Interviewer: The target is ribonuclease VapC from Thermus: MSLTALDTGFFVRLLQGDGRAVDRWRALVEGEGEGVVSGLSLVELLRLSLKGAIGRKDAELLLDAIPAVCRVVWLDWTVGERSARLSHGLALPLVDALVLATALEAGAEELWTTDAHLTAYEGRTRVVGL

The starting antibody Fv is: VH: QVQLQESGPGLVKPSETLSLTCTVSGFIVSNNPWHWVRQAPGKGLEWLGVITPSGNTYYNTPFTSRLTISVDTSKNQFSLKLSSVTAADTAVYYCARDYRFLFDHWGQGTLVTVSS VL: EIVLTQSPDFQSVTPKEKVTITCRASQSFISILHWYQQKPDQSPKLLIKHATKLASGIPSRFSGSGSGTDFTLTINSLEAEDAATYYCQQFYGFIATFGQGTKLEIK

The two are predicted to dock like this:
Amino acid sequence: MSLTALDTGFFVRLLQGDGRAVDRWRALVEGEGEGVVSGLSLVELLRLSLKGAIGRKDAELLLDAIPAVCRVVWLDWTVGERSARLSHGLALPLVDALVLATALEAGAEELWTTDAHLTAYEGRTRVVGL
Amino acid sequence: QVQLQESGPGLVKPSETLSLTCTVSGFIVSNNPWHWVRQAPGKGLEWLGVITPSGNTYYNTPFTSRLTISVDTSKNQFSLKLSSVTAADTAVYYCARDYRFLFDHWGQGTLVTVSS
Amino acid sequence: EIVLTQSPDFQSVTPKEKVTITCRASQSFISILHWYQQKPDQSPKLLIKHATKLASGIPSRFSGSGSGTDFTLTINSLEAEDAATYYCQQFYGFIATFGQGTKLEIK
């Protein structure tokens, strides 16, 4: 029943073997809740791989695995409009605001992130900092 | 209600191509990843490779130059081709369904012997 | 590198004893671990899924534990029918790896 949003930072920590990220990923694989990921986080992971910031083989495997476990949500105008208002109102970088807007529009109970800007959000979606 | 059945020749000559097909009943082949696993007589289980719903393939390193896994959606089947076989490729070959990183169904296995 | 190291390779055991089989994964991220039992001339049979969860129809004398890179299959009070080869199996993304197997024989 629970819905967890995951951003780029979560997956970077997962690739690093962070225990909390690993445990959360495994719970989602087992079907303990549902995962949602913005398509922009997939784009960011691919870009990090192309820059050499994460291993290319590991990134390829992860990018293929994410849609098998999580619902991937791409930008539409509803998310776009909300992200613009969040970016302005909370002084968030636009990509961070898009990730947050995706989580809010999906009705996520939690958003797991490494972004300090997002951990300051106080609202119905609980932001879990890694 | 998923049923998997391997089929193909039981005898293959050295240097030729081993070709197997797995027929899937009770599910649509394009909706899951599908794996091939083998077991040589008296040996352990050896993973060969997978084809995913996106069409990506991942092969076990020793087989990358010889192995092709493909899907035929019109027949609801997936296939294995292993080229340039030797006696070391004699094994029982299994097809397996992947559901959220779990082999939840296996075929019964088919013995393929590589011999002159 | 994806390596799955299983120990021991072989064990001769007395009925009613506790048996422990270990499995070490070289990597822990996105890895998902399972245990299988295989008897001669049979397909592998799932025992433990997701490291710790008993598969349907499997007796409660079987249990799995561990996390990260170190995993254990335990058989409490071994029975004669448990003579078989046991494999740990890891998914690392869509890539699967099997341990080399542990053969259990009854004395």

All structures and binding effects here are computed predictions, not measurements.

The first mutant is H:N56→D in CDR-H2, with each chain numbered sequentially, H: and L: marking the antibody's heavy and light chains, and target residues unprefixed. What happens?

Designer: The asparagine lies against D64 and hydrogen-bonds to it. With aspartate, predicted binding is far weaker, and no reliable pose emerges. Replacing a hydrogen-bond donor with a negative charge probably repels D64. The starting design remains the template, the best design so far.

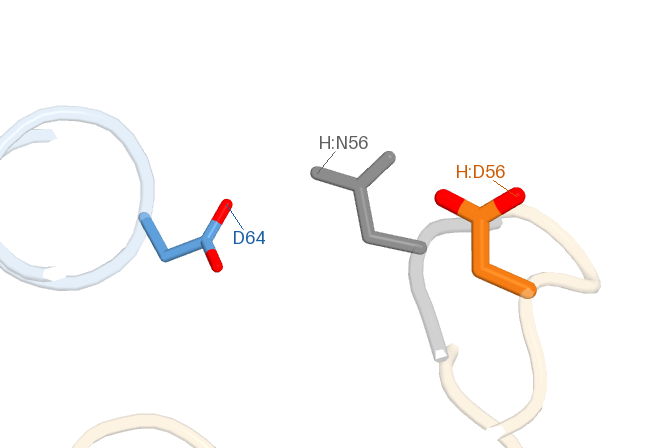
H:N56→D beside D64, with the old side chain gray, the new one orange and target residues blue. The close-ups each come from a single predicted structure, whose polar contacts are dashed; the text follows the consensus of the predictions, so the two can differ.

Interviewer: What about H:Y58→W in CDR-H2 with H:F101→Q in CDR-H3?

Designer: The tyrosine contacts L61 and hydrogen-bonds to D64, while the phenylalanine covers V29, A65 and V69. This mutant underperforms badly in silico and cannot be placed with confidence. Glutamine may suit that nonpolar patch poorly, but the two effects cannot be separated.

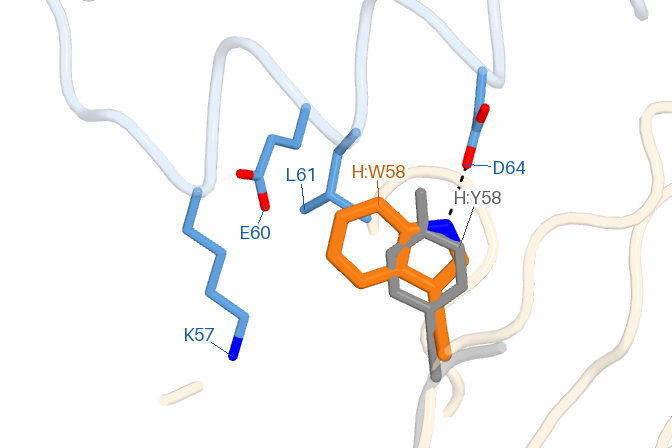
H:Y58→W with K57, E60, L61 and D64.

Interviewer: In CDR-L1, L:F29 only grazes L14, L15, G17 and V22. How does L:F29→I fare?

Designer: Predicted binding is about the same, so the template stays. Isoleucine settles against L15 and G17, but that contact seems to add little.

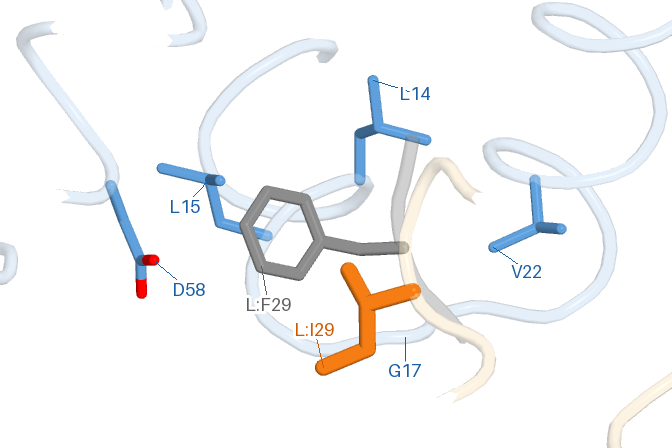
L:F29→I with L14, L15, G17 and V22.

Interviewer: L:H50 in CDR-L2 rests against E30. What does L:H50→N do?

Designer: It is expected to make little difference. Asparagine keeps the contact and adds a hydrogen bond to E30, and L:K53 also leans on that glutamate. Perhaps the new bond merely replaces one with water.

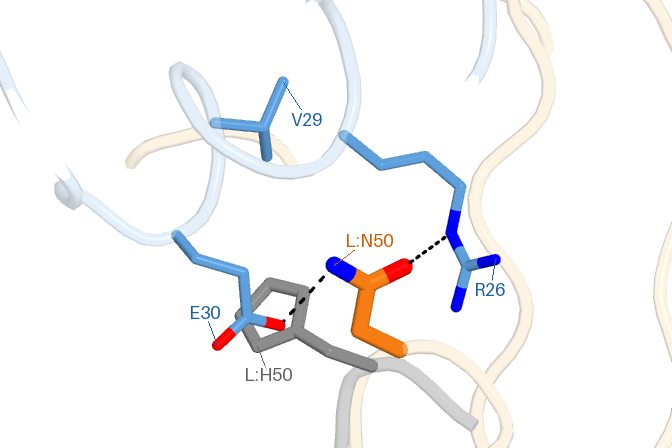
L:H50→N with R26, V29 and E30.

Interviewer: And L:S31→Y in CDR-L1 together with L:F94→R in CDR-L3?

Designer: The serine's backbone hydrogen-bonds to R26, and the phenylalanine lies across D64, A65 and A68. The pair is expected to hurt. Tyrosine finds no lasting contact, while arginine forms a salt bridge with D64. H:S54, H:N56 and H:Y58 all lose their hydrogen bonds to D64, although contacts with V69, E30 and K57 appear elsewhere. Arginine may be displacing a useful network, but either substitution could contribute.

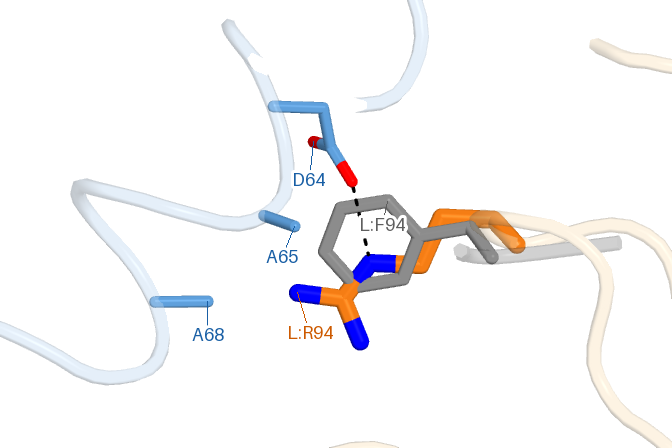
L:F94→R with D64, A65 and A68.

Interviewer: H:R100 in CDR-H3 hydrogen-bonds to the backbone of L28. L:Y92 in CDR-L3 hydrogen-bonds to D58 and touches L61. What comes of H:R100→G with L:Y92→D?

Designer: Much weaker predicted binding, with no trustworthy pose. Glycine cannot reach L28 and may loosen the loop, while aspartate removes an aromatic contact. This mutant alone cannot show which matters.

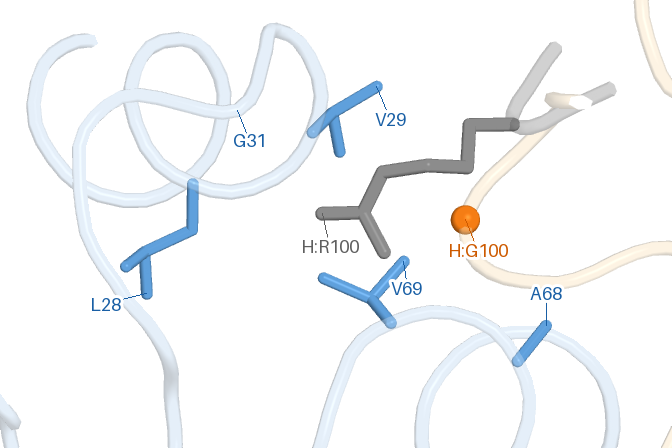
H:R100→G with L28, V29, G31, A68 and V69.

Interviewer: Back at the histidine resting on E30, what about L:H50→E?

Designer: It underperforms the template in silico. The glutamate still contacts E30, bringing two negative charges close together. Since neutral asparagine is tolerated here, repulsion is the likely cause.

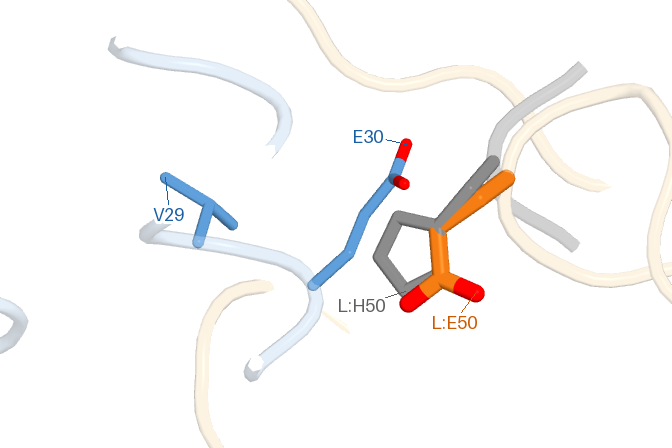
L:H50→E with V29 and E30.

Interviewer: Suppose H:R100→I is combined with L:F29→I, replacing the arginine bonded to L28 and the phenylalanine near L15.

Designer: That is expected to hurt severely, and the complex has no dependable geometry. L:F29→I alone is neutral on this template, which points to the arginine's loss. Isoleucine, like glycine, has no side-chain donor for the target's backbone, which may explain both results.

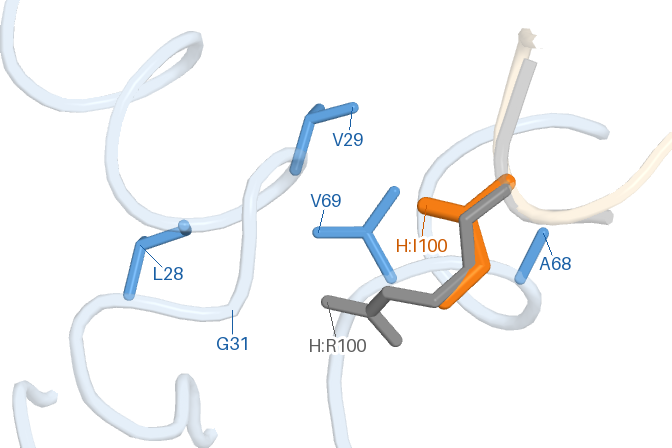
H:R100→I, laid onto the template's pose, with L28, V29, G31, A68 and V69.

Interviewer: How about H:Y58→M with L:F94→Y?

Designer: Both original rings touch D64, with the tyrosine also reaching L61 and the phenylalanine A65 and A68. Predicted binding is far weaker. The pose is too uncertain to interpret, and neither substitution is isolated. One possibility is that the added hydroxyl at L:94 disturbs the bonding around D64.

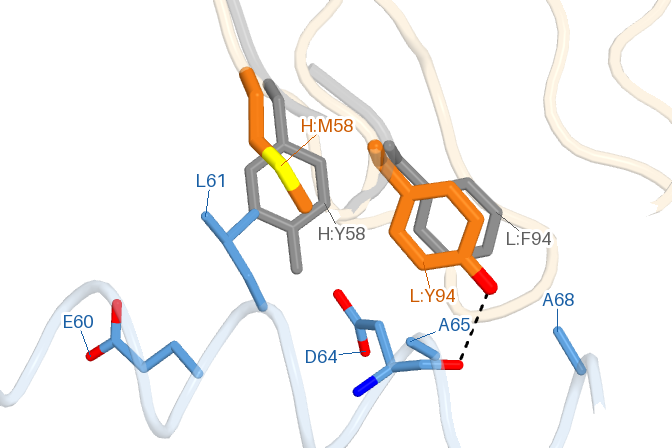
L:F94→Y and H:Y58→M with E60, L61, D64, A65 and A68.

Interviewer: L:S28 in CDR-L1 hydrogen-bonds to R26 through its backbone, and L:F94 spans D64, A65 and A68. What do L:S28→A and L:F94→I do together?

Designer: This mutant outperforms the template in silico and takes its place. Alanine only brushes R26, and isoleucine sits lightly by L61 and D64, but H:F101 gains contact with A68. Removing the ring at L:94 may let H:F101 settle against that helix, though the credit belongs to the pair.

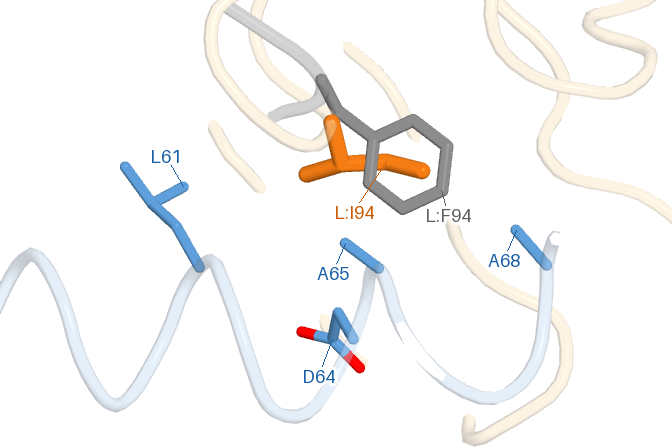
L:F94→I with L61, D64, A65 and A68.

Interviewer: H:T52 in CDR-H2 sits against D64. What does H:T52→A give?

Designer: Stronger predicted binding, so it joins the template. Alanine still touches D64, and the contacts do not explain the gain. A smaller side chain might leave more room for the surrounding hydrogen bonds.

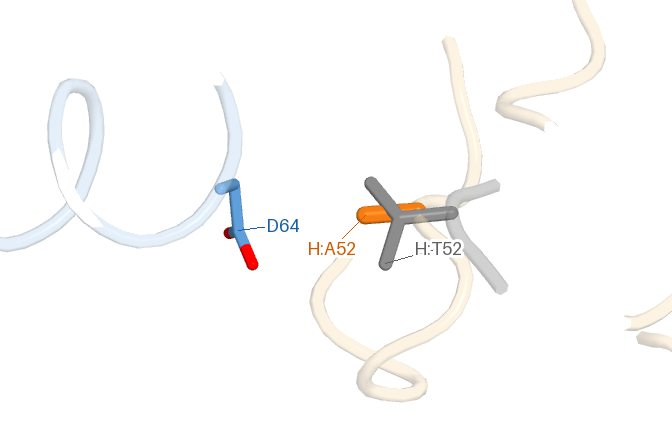
H:T52→A beside D64.

Interviewer: L:G93 in CDR-L3 hardly reaches L61 and A65. What about L:G93→L?

Designer: It is expected to help, and it is carried forward. Leucine nestles against L61, L62 and A65, and L:I94 gains contact with A65, while L:F29 eases away from L15. The new side chain probably covers nonpolar helix surface that glycine leaves open.

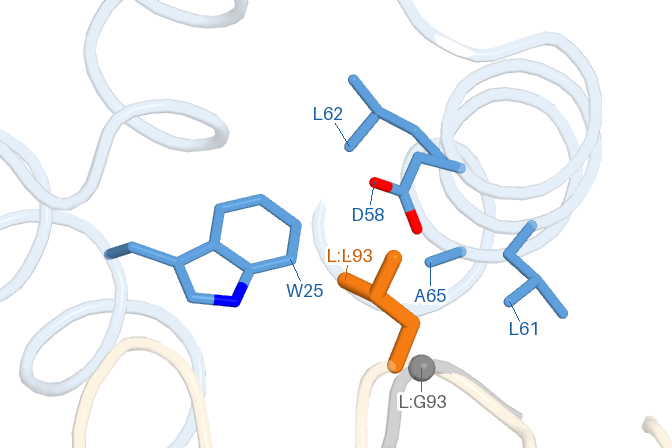
L:G93→L with W25, D58, L61, L62 and A65.

Interviewer: L:I94 now rests on D64 and A65. How does L:I94→M compare?

Designer: The two are about level in silico, so isoleucine stays. Methionine additionally reaches L61, H:R100 bonds to the backbone of V69, and L:K53 forms a salt bridge with E32. Extra contacts need not mean stronger predicted binding.

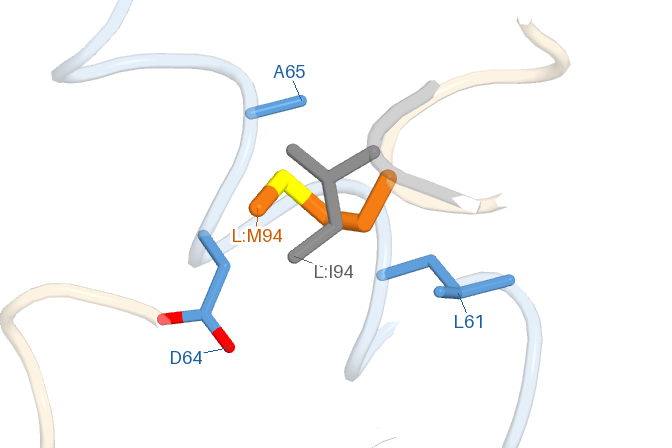
L:I94→M with L61, D64 and A65.

Interviewer: In CDR-L1, L:F29 skims L15, G17 and R26, and L:L33 has no persistent target contact. What happens with L:F29→L and L:L33→F?

Designer: Predicted binding is essentially unchanged, and neither is kept. The new leucine's backbone hydrogen-bonds to R26, while the new phenylalanine does not engage the target. L:K53 pairs with E32 and L:I94 loses contact with D64, shifts that may offset each other.

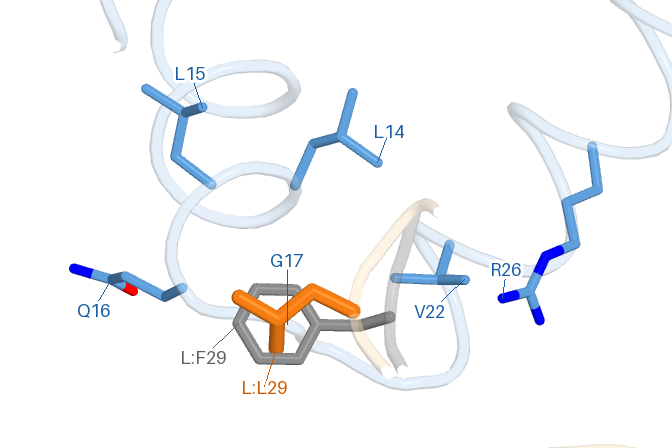
L:F29→L with L14, L15, G17, V22 and R26.

Interviewer: What about L:Y92→D alone, replacing the tyrosine that meets D58 and L61?

Designer: It is expected neither to help nor to hurt, so the template stands. Aspartate has only a faint contact with L61. H:N56 rests against D64 and L:F29 against L15, while L:I94 leaves D64. The tyrosine seems dispensable, which suggests that H:R100→G drives the earlier pair's loss, although the template has since changed.

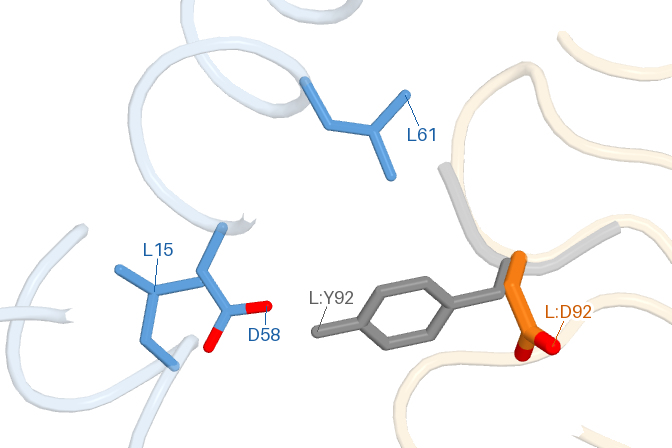
L:Y92→D with L15, D58 and L61.

Interviewer: H:Y58 now lies along E60, L61 and D64, hydrogen-bonding to D64 and the backbone of E60. What does H:Y58→N do?

Designer: It roughly matches the template in silico and is not adopted. Asparagine hydrogen-bonds to K57 instead, and L:K53 gains the E32 salt bridge, which may compensate. The earlier paired losses therefore cannot simply be blamed on removing this tyrosine.

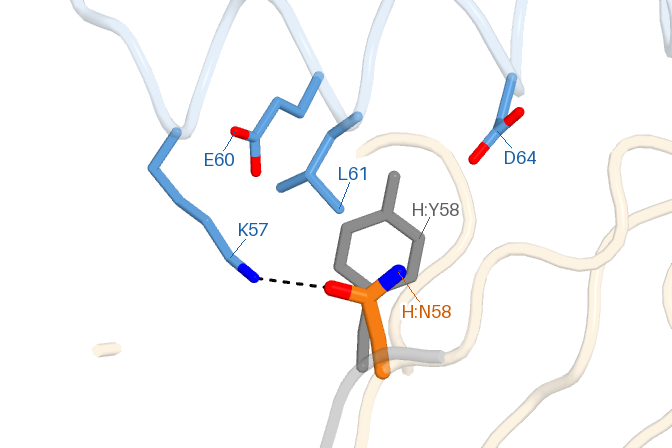
H:Y58→N with K57, E60, L61 and D64.

Interviewer: And L:F29→G, removing the ring that skims L15, G17 and R26?

Designer: Predicted binding hardly moves, and the template is retained. Glycine's backbone bonds to R26, L:K53 pairs with E32, and L:I94 loses its D64 contact. With isoleucine, leucine and glycine all tolerated, this side chain appears to matter little.

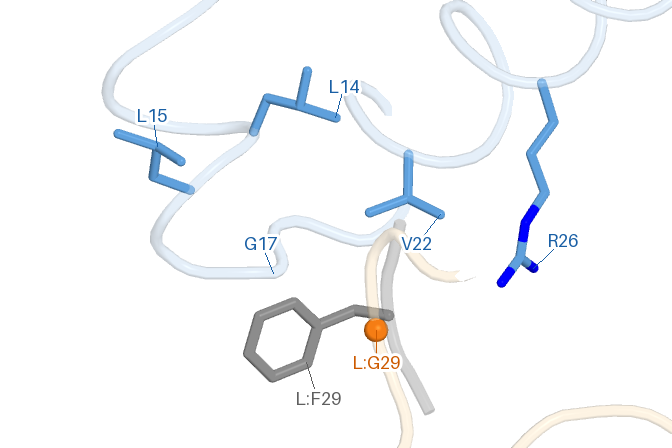
L:F29→G with L14, L15, G17, V22 and R26.

Interviewer: Which design is best overall?

Designer: The template carrying H:T52→A, L:S28→A, L:G93→L and L:F94→I, whose predicted binding is far stronger than the starting design's. Its sequence is: VH: QVQLQESGPGLVKPSETLSLTCTVSGFIVSNNPWHWVRQAPGKGLEWLGVIAPSGNTYYNTPFTSRLTISVDTSKNQFSLKLSSVTAADTAVYYCARDYRFLFDHWGQGTLVTVSS VL: EIVLTQSPDFQSVTPKEKVTITCRASQAFISILHWYQQKPDQSPKLLIKHATKLASGIPSRFSGSGSGTDFTLTINSLEAEDAATYYCQQFYLIIATFGQGTKLEIK

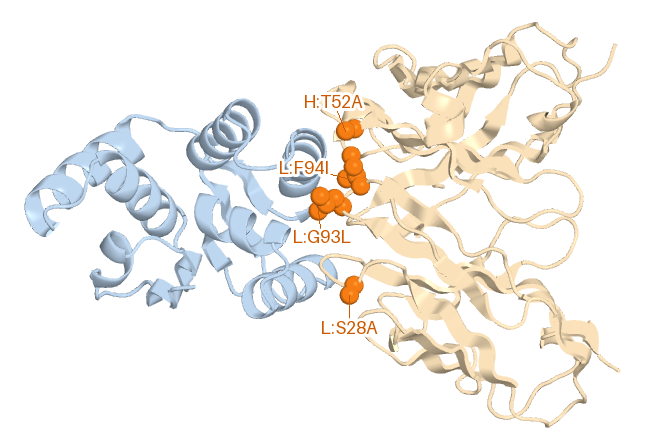
The whole final complex, with the target pale blue, the binder pale orange and side chains that differ from the start as orange spheres.

Interviewer: What does this target want from a binder?

Designer: The predictions favor nonpolar side chains against its helices. H:F101 covers W25, V29, A65, A68 and V69, and leucine at L:93 covers L61, L62 and A65. Isoleucine or methionine suits L:94.

Around D64, they favor a small residue at H:52 and neutral hydrogen-bond donors at H:54 and H:56, while H:58 accepts tyrosine or asparagine. Arginine at H:100 appears important, bonding to the backbone of L28 and V29. E30 is met by L:K53 and by histidine or asparagine at L:50. L:29 and L:92 look more forgiving.

Acidic side chains at H:56 or L:50, facing D64 and E30, are expected to hurt, as is losing H:R100. Glutamine at H:101 and arginine or tyrosine at L:94 also warrant caution, though that evidence comes only from paired substitutions.